Substitutions in a nanobody designed against a Tamlana lipocalin-like protein

The target was a lipocalin-like domain-containing protein from Tamlana, possibly a single domain of it.

Target sequence: MKKVVVLFVVLSSFLWSCSGDSENGSNQETDALVGTWVAQNIETTGTATFEVLDQNITAPIAGEGYDVDFSLTFSENPNNYTTEGSFGLEISVTYLFQTVSERIDDQEFLGNGTWSKDGNVLTITENGETTVLTISELTNTSLVLTAQETETITEDGLTYESEFDLEVSFVKQ

Starting nanobody, numbered sequentially along the chain: QVQLVESGGGLVQVGGSLRLSCVVSGSFSFLSPMGWYRQAPGKRREMVADILVLSLTFYAGSVKGRFTISRDNAKKTSYLQMNNVKPEDTGVYYCRLLYRGAYWGQGTQVTVSS

Backbone model:
């Protein structure tokens, strides 16, 4: 069975600055990030809105990890990260009183590359592609990474808008 | 860079069936909308079908009940199953992906003959 490597990339074409109300999220424990983190849960929630042929469709979307079996390892000097393992994602969409669900197996999280941290902003780079995450929690035993992505595309009478929140929780090995 | 390649076009008899495929190369999101459009000679390109999120689909009235759009995210592929084709289905069929912009394939010709 051939695995399809799909990074969770819900990014606009603009660079993101994660400086928000929690800018005081500069984690004084940069050493706490270094180590191996075992994923416990991955969730996404959001909405997708489509304007097609003068009709507006808004679809709430929820995603929950299943068979979560991956780890994320950070090292320092140099700042490298690696990931091992995979997860499944069950995504549901509700529209017109119907809920449709689909399972997407064998997803990989982030790949391998380099990292940098500025306060609670974690920047991951793999093969020249940059992903920006928020460190919403970092202790000696717990890590929570979050991201929010929005997108708007208009093409040939179709307007697509989306807003997604991602949360991944880890415990230190 | 994202690129889309259609295949499966050709000559088909009225009332027959044909399956088009669109393979995406490069990065995309399994949540990104994929669609099929067509253009007959001398006409504007028109929407045929769209798969918006997962299996949420939308069809032009002229093809509803005859055509089915689907996707296989593991293969990065969108499909358009065309059944009970009619002469007015003749045209160049393009696939489209919405992922940090709109991307189009080069098209595949479908010709319906009697």
């Amino acid at each position: 069975m051939k695995k399809v490597v799909v990074l969770f990339v819900v990014l606009s074409s603009f660079l993101w600055s994660c400086s928000g109300d929690s800018e005081n999220g500069s984690n004084q424990e940069t050493d706490a990030l270094v180590g191996t983190w075992v994923a416990q849960n991955i969730e996404t929630t959001g909405t997708a809105t489509f304007e097609v042929l003068d009709q507006n469709i808004t679809a709430p979307i929820a995603g929950e990890g299943y068979d979560v079996d991956f780890s994320l390892t950070f090292s320092e000097n140099p700042n490298n990260y690696t990931t091992e393992g995979s997860f499944g994602l069950e995504i549901s969409v509700t529209y017109l009183f119907q809920t449709v669900s689909e399972r997407i197996d064998d997803q990989e999280f982030l790949g391998n590359g380099t990292w940098s941290k500025d306060g609670n902003v974690l920047t991951i780079t793999e093969n020249g592609e940059t992903t920006v995450l928020t460190i919403s929690e970092l202790t000696n035993t717990s890590l929570v990474l979050t991201a929010q992505e929005t997108e708007t595309i208009t093409e040939d009478g179709l307007t697509y808008e989306s807003e997604f929140d991602l949360e991944v929780s880890f415990v230190k090995q | 860079q994202v690129q889309l390649v259609e295949s499966g076009g050709g000559l088909v008899q009225v009332g027959g069936s044909l399956r088009l495929s669109c393979v995406v190369s490069g990065s995309f999101s399994f949540l990104s909308p994929m669609g099929w459009y067509r253009q007959a000679p001398g006409k504007r390109r028109e929407m045929v079908a769209d798969i918006l999120v997962l299996s949420l689909t939308f069809y032009a009235g002229s093809v509803k009940g005859r055509f089915t759009i689907s996707r296989d995210n593991a293969k990065k592929t969108s499909y358009l199953q065309m059944n009970n084709v009619k002469p007015e289905d003749t045209g160049v069929y393009y696939c489209r992906l919405l992922y940090r912009g709109a991307y189009w394939g080069q098209g595949t010709q479908v010709t319906v003959s009697s």

Every structure and outcome described here reflects how a computational model saw the interface, and none was measured in a laboratory.

The first step made L52->F and F58->L in the binder's CDR2, and came out ahead of the starting design in the prediction. Leucine 52 had packed only on target F50, whereas the larger phenylalanine also reached A48, T49, I57 and Y160. Position 58 exchanged target V52 for F50, Q55 and I57, and the backbone of binder Y59 gained a hydrogen bond to Q55. Fuller coverage of this largely hydrophobic patch probably helped. Both substitutions were carried forward in the new incumbent, the best design so far.

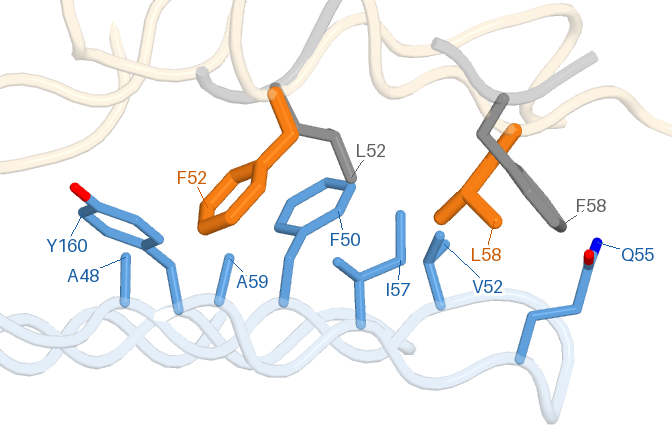
L52->F and F58->L near target F50, Q55, I57 and Y160, with old side chains gray, new ones orange and target residues blue. Only one of the repeated predictions is pictured each time, with dashes for its possible hydrogen bonds; the text goes by what most predictions agree on, which may be fewer bonds.

Next came L56->Y and L58->F, also in CDR2, which were predicted to be tolerated without improving on the incumbent. Tyrosine 56 kept target I57 and Y95 but lost V93. Phenylalanine 58 added target V52, while the hydrogen bond from binder Y59 disappeared. These gains and losses may have cancelled, and the incumbent stayed.

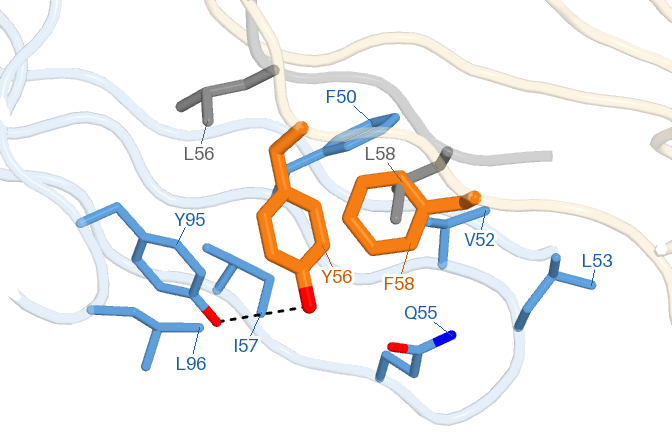
L56->Y and L58->F beside target F50, V52, I57 and Y95.

The third step combined F30->M in CDR1, D50->G and S55->D in CDR2, and Y99->F in CDR3, and was predicted to be severely damaging. The binder could no longer be placed reliably. Its F30 had rested on target L7, I91 and I104, D50 on target F50, and Y99 on target V9, while S55 had only grazed target V100. No single substitution could be blamed.

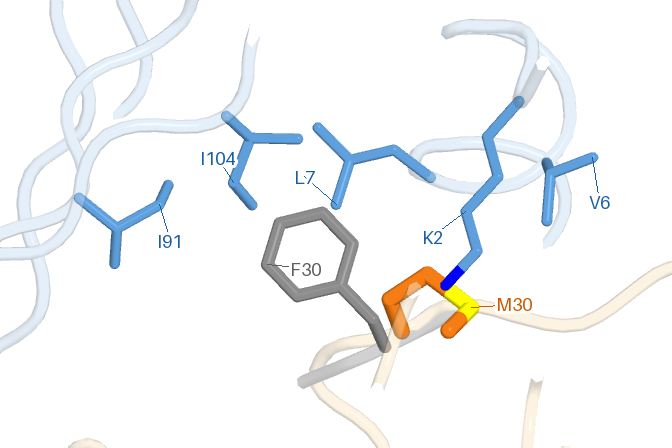
F30->M near target L7, I91 and I104, with the variant overlaid on the earlier pose.

With F52->P, L58->Y and L98->V, the binder came out behind in the prediction. Its position shifted, and proline 52 retained only target F50 from the phenylalanine's broad footprint. Tyrosine 58 gained target V52 and Y95 but left Q55. In CDR3, the shorter valine 98 kept target Y160 and met E151, but lost F50, I153 and L158. Shrinking two side chains around target F50 plausibly loosened the fit.

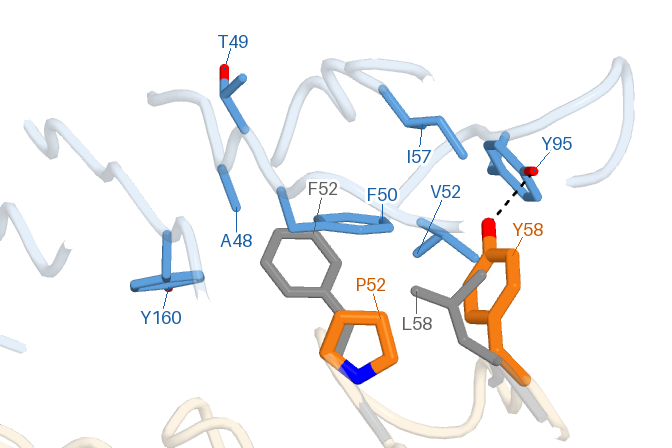
F52->P and L58->Y among target F50, V52, I57, Y95 and Y160.

The fifth step joined D50->P to the CDR3 substitutions L98->I, R100->S and G101->F, and fell far behind in the prediction. No dependable arrangement of the complex emerged. Binder D50 and L98 had both touched target F50, R100 had formed a backbone hydrogen bond to target E151, and G101 had lain at the edge of E151 and I153. Proline restricts the backbone and replacing glycine removes flexibility, so either may have disturbed the binding surface.

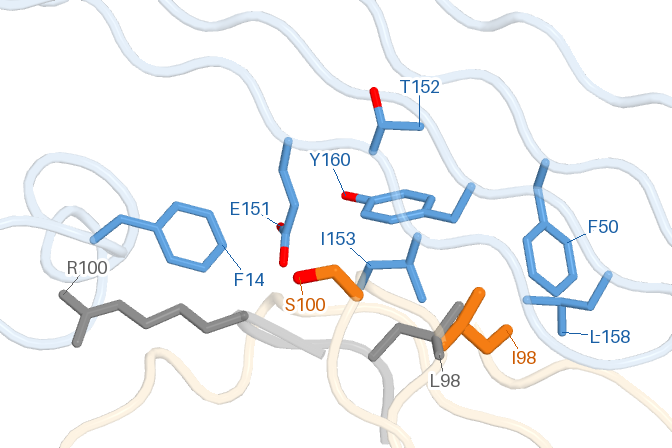
L98->I and R100->S near target F50, E151, I153 and Y160, with the variant overlaid on the earlier pose.

F52->D with Y99->F was predicted to be highly damaging. The model found no convincing placement for the binder. Aspartate put a charge where a ring had packed against target F50, I57 and Y160, and burying an unpaired charge is costly. That seemed a likelier cause than removing the hydroxyl from binder Y99, near target V9, although the two were not separated.

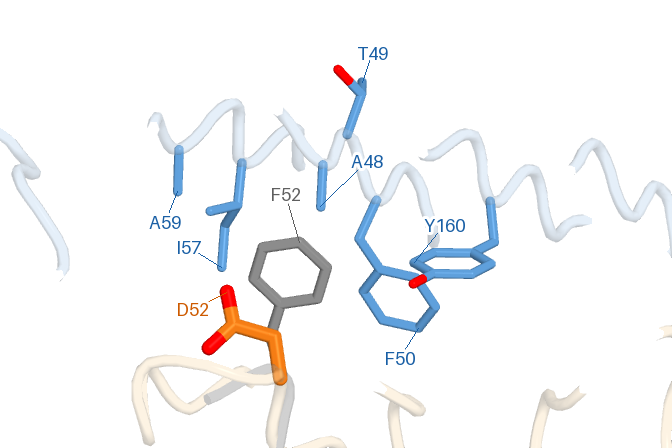
F52->D near target F50, I57 and Y160, with the variant overlaid on the earlier pose.

The seventh step paired F28->W in CDR1 with F52->Q and came out far behind in the prediction. The binding arrangement was again uncertain. Binder F28 had made no consistent contact with the target, so suspicion fell mainly on position 52, where even an uncharged polar amide may have been a poor partner for target F50 and its neighbours.

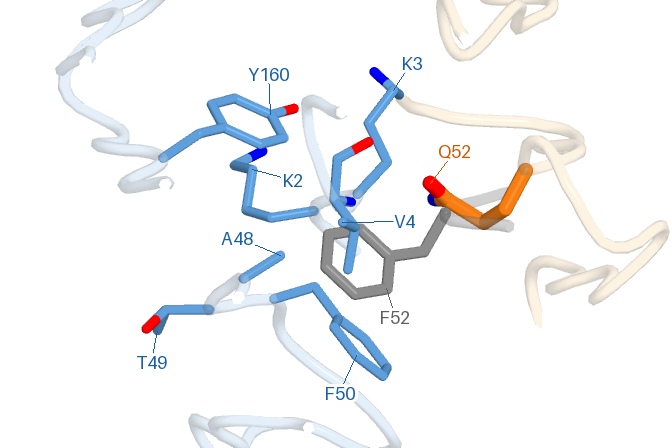
F52->Q with target A48, T49, F50 and Y160.

Together, S29->V, L54->Y, R96->M and A102->L were predicted to be damaging. The binder moved, and tyrosine 54 in CDR2 lay on target V100 instead of E102. Three formerly marginal positions gained packing: valine 29 on target F8, methionine 96 on L158, and leucine 102 on E155, D156 and L158. However, binder L31 lost target F164 and binder L56 lost V93, suggesting that contacts at the rim did not repay losses on the hydrophobic strands.

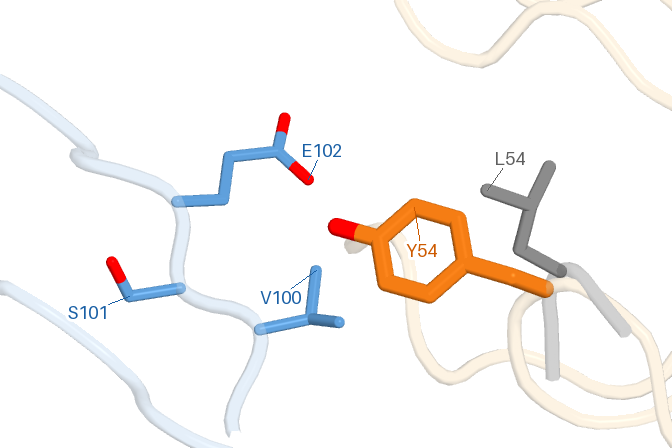
L54->Y beside target V100, S101 and E102, with the old binder overlaid on the new pose.

The ninth step introduced S29->R, F30->L and F52->D, leaving the binder far behind the incumbent in the prediction. No trustworthy complex was obtained. Binder S29 had only brushed target V6 and L7, while F30 and F52 had both supplied hydrophobic packing. The recurrence of aspartate 52 strengthened the inference that charge was unwelcome beside target F50.

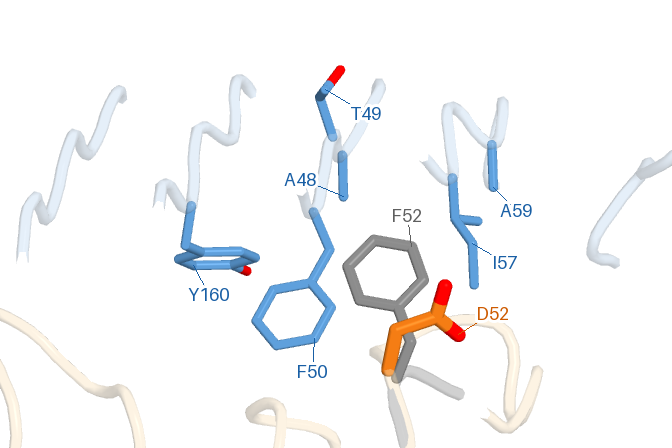
F52->D beside target A48, F50, I57 and Y160, with the variant overlaid on the earlier pose.

F30->L, L31->I, D50->E and F52->I were jointly predicted to be advantageous. Leucine 30 kept only target I104, while isoleucine 31 added I91 to its contact with F164. Glutamate 50 stayed on target F50, and isoleucine 52 held F50 and I57, showing that a ring was not required there. Several contacts were lost, including the hydrogen bond from binder Y59, so the contacts did not readily explain the gain. All four substitutions entered the incumbent.

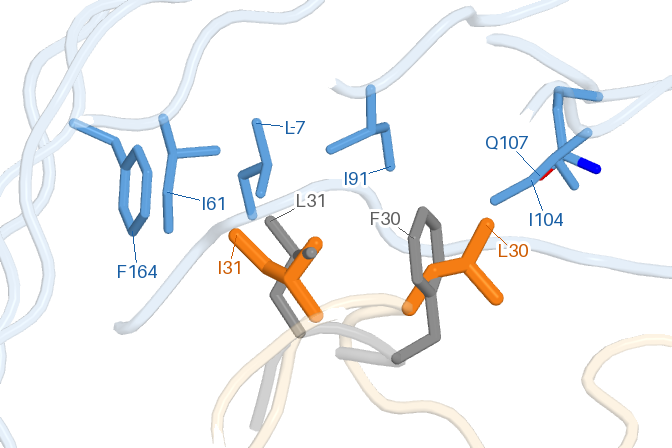
F30->L and L31->I near target I91, I104 and F164.

In the eleventh step, L54->Y and G101->D came out behind in the prediction. Leucine 54 had packed on target I91, S92, V93 and E102. Tyrosine kept E102, lay against V100 and hydrogen-bonded to the backbone of V100 and S101, but left the other residues. Aspartate 101 only skimmed target K2, where glycine had been close to E151 and I153. The new hydrogen bonding apparently did not offset the lost hydrophobic packing, though the added charge on an acidic target may also have mattered.

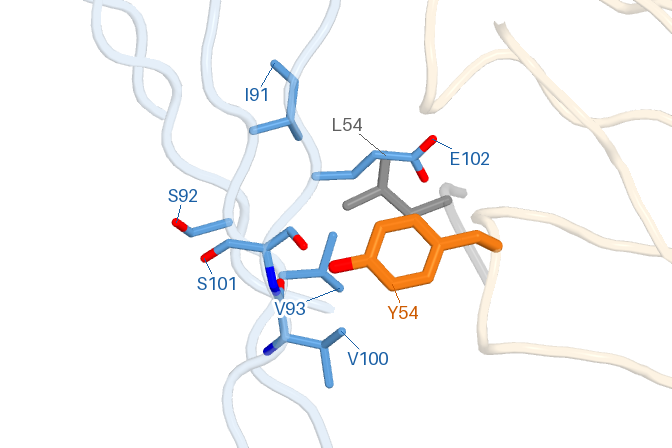
L54->Y with target I91, V93, V100, S101 and E102.

The combination of E50->D, I52->P and L98->V was predicted to be strongly damaging. The binder shifted, aspartate 50 lost steady contact with the target, and proline 52 kept target F50 but not I57. Valine 98 preserved the contacts with target I153 and Y160. Since earlier incumbents had carried aspartate 50, the proline and valine, now paired in two setbacks, were the stronger suspects.

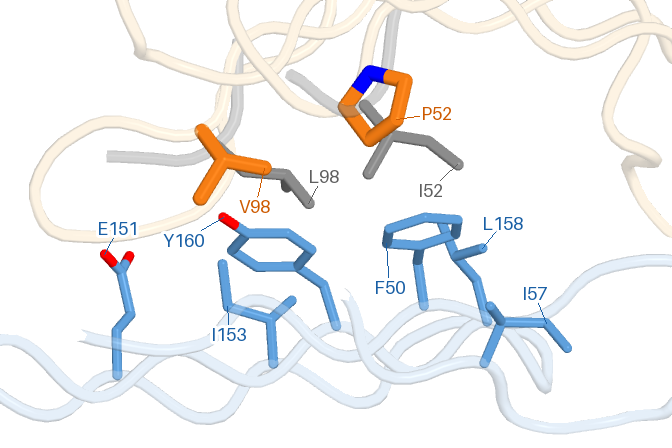
I52->P and L98->V near target F50, I57, I153 and Y160.

The thirteenth step placed E50->Y, L54->F and L58->M in CDR2, and the variant came out ahead in the prediction. Tyrosine 50 added target L158 to its contact with F50. Phenylalanine 54 reached target V100 and S101 while holding I91 and V93, which tyrosine had failed to do. Methionine 58 extended from target Q55 to F50, N56 and I57, and binder R96 gained a salt bridge with target E155. Broader packing probably drove the improvement, and all three substitutions were carried forward.

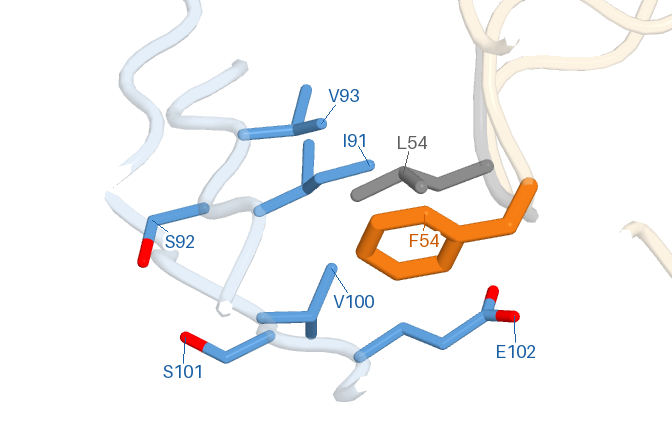
L54->F against target I91, V93, V100, S101 and E102.

Y50->P with Y99->S put the binder far behind in the prediction. Proline 50 left target F50 and L158 for V52 and L53, and serine 99 lost the tyrosine's faint contacts. As the binder moved, its L30, I31 and I52 lost target I104, F164 and F50, respectively. The spread of these losses suggested that the whole binding face had been displaced.

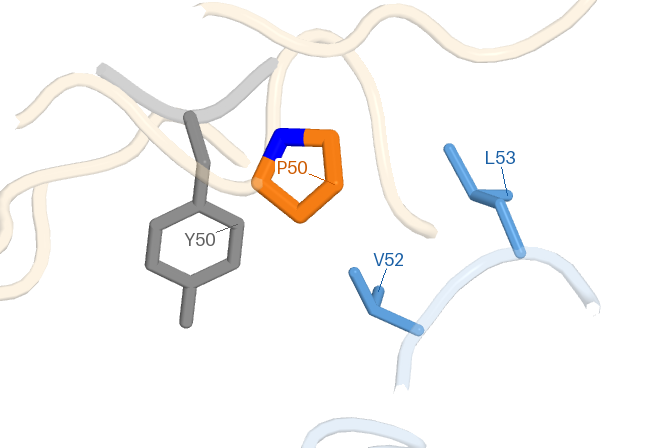
Y50->P near target V52 and L53, with the old binder overlaid on the new pose.

In CDR1, S29->L, L30->E and I31->S were predicted to be very damaging. Leucine 29 gained target L7, and glutamate 30 still lay against I91 and I104. Serine 31 kept target F164 but lost I61. Although most contacts survived, a carboxylate and a small hydroxyl group now faced nonpolar side chains, which probably made those contacts much less favorable.

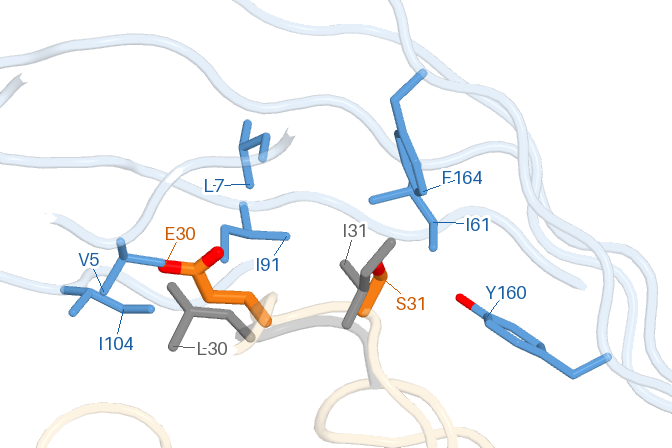
L30->E and I31->S among target I61, I91, I104 and F164.

P33->V in CDR1 and Y50->F came out far behind in the prediction. Valine 33 kept the proline's partners, target F50 and Y160, but the binder shifted and phenylalanine 50 exchanged target F50 for V52 while retaining L158. Binder V53 also lost target I61, and L98 lost target F50. Either the proline's rigidity or the tyrosine's hydroxyl may have helped to hold the binder in place.

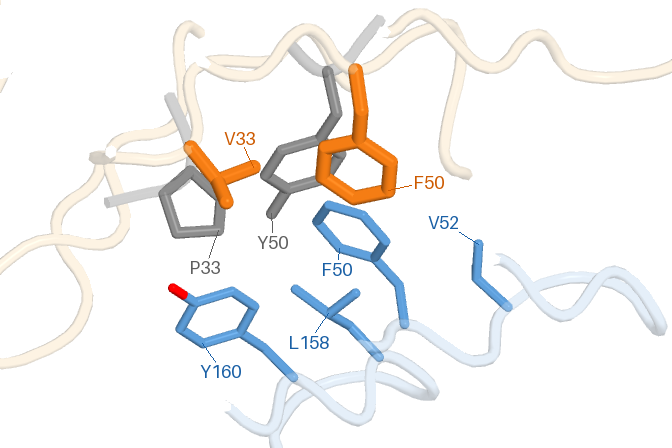
P33->V and Y50->F near target F50, V52, L158 and Y160.

The best design overall was that of the thirteenth step, which carried F30->L, L31->I, D50->Y, L52->I, L54->F and F58->M relative to the start. It came out far ahead of the starting nanobody in the prediction, although its interface was modelled with only moderate confidence.

Final sequence: QVQLVESGGGLVQVGGSLRLSCVVSGSFSLISPMGWYRQAPGKRREMVAYIIVFSLTMYAGSVKGRFTISRDNAKKTSYLQMNNVKPEDTGVYYCRLLYRGAYWGQGTQVTVSS

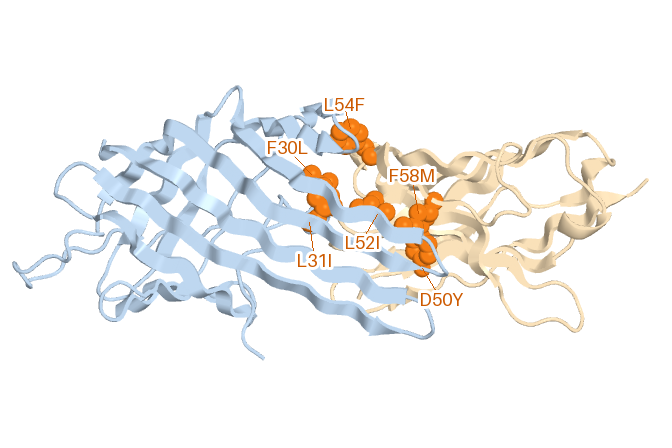
The final complex, with the target pale blue, the binder pale orange and side chains that differ from the start as orange spheres.

The predictions favored broad hydrophobic coverage of the target's strands. Target F50 was the hub, surrounded by binder P33, Y50, I52, M58 and L98, and position 52 suited a sizeable nonpolar residue such as isoleucine or phenylalanine. Around target I61, I91, V93, I104 and F164, the favored design used aliphatic residues at binder positions 30, 31 and 53 and phenylalanine at 54, with L56 reaching Y95. At the acidic edge, binder R96 paired with target E155, and R100 formed a salt bridge with E149 and a backbone hydrogen bond to E151.

The predictions disfavored variants with polar residues at binder positions 30, 31 or 52, proline at 50 or 52, tyrosine at 54, valine at 98, or the joint replacement of P33 and Y50. Because every step changed several residues, these preferences remained inferences from combinations.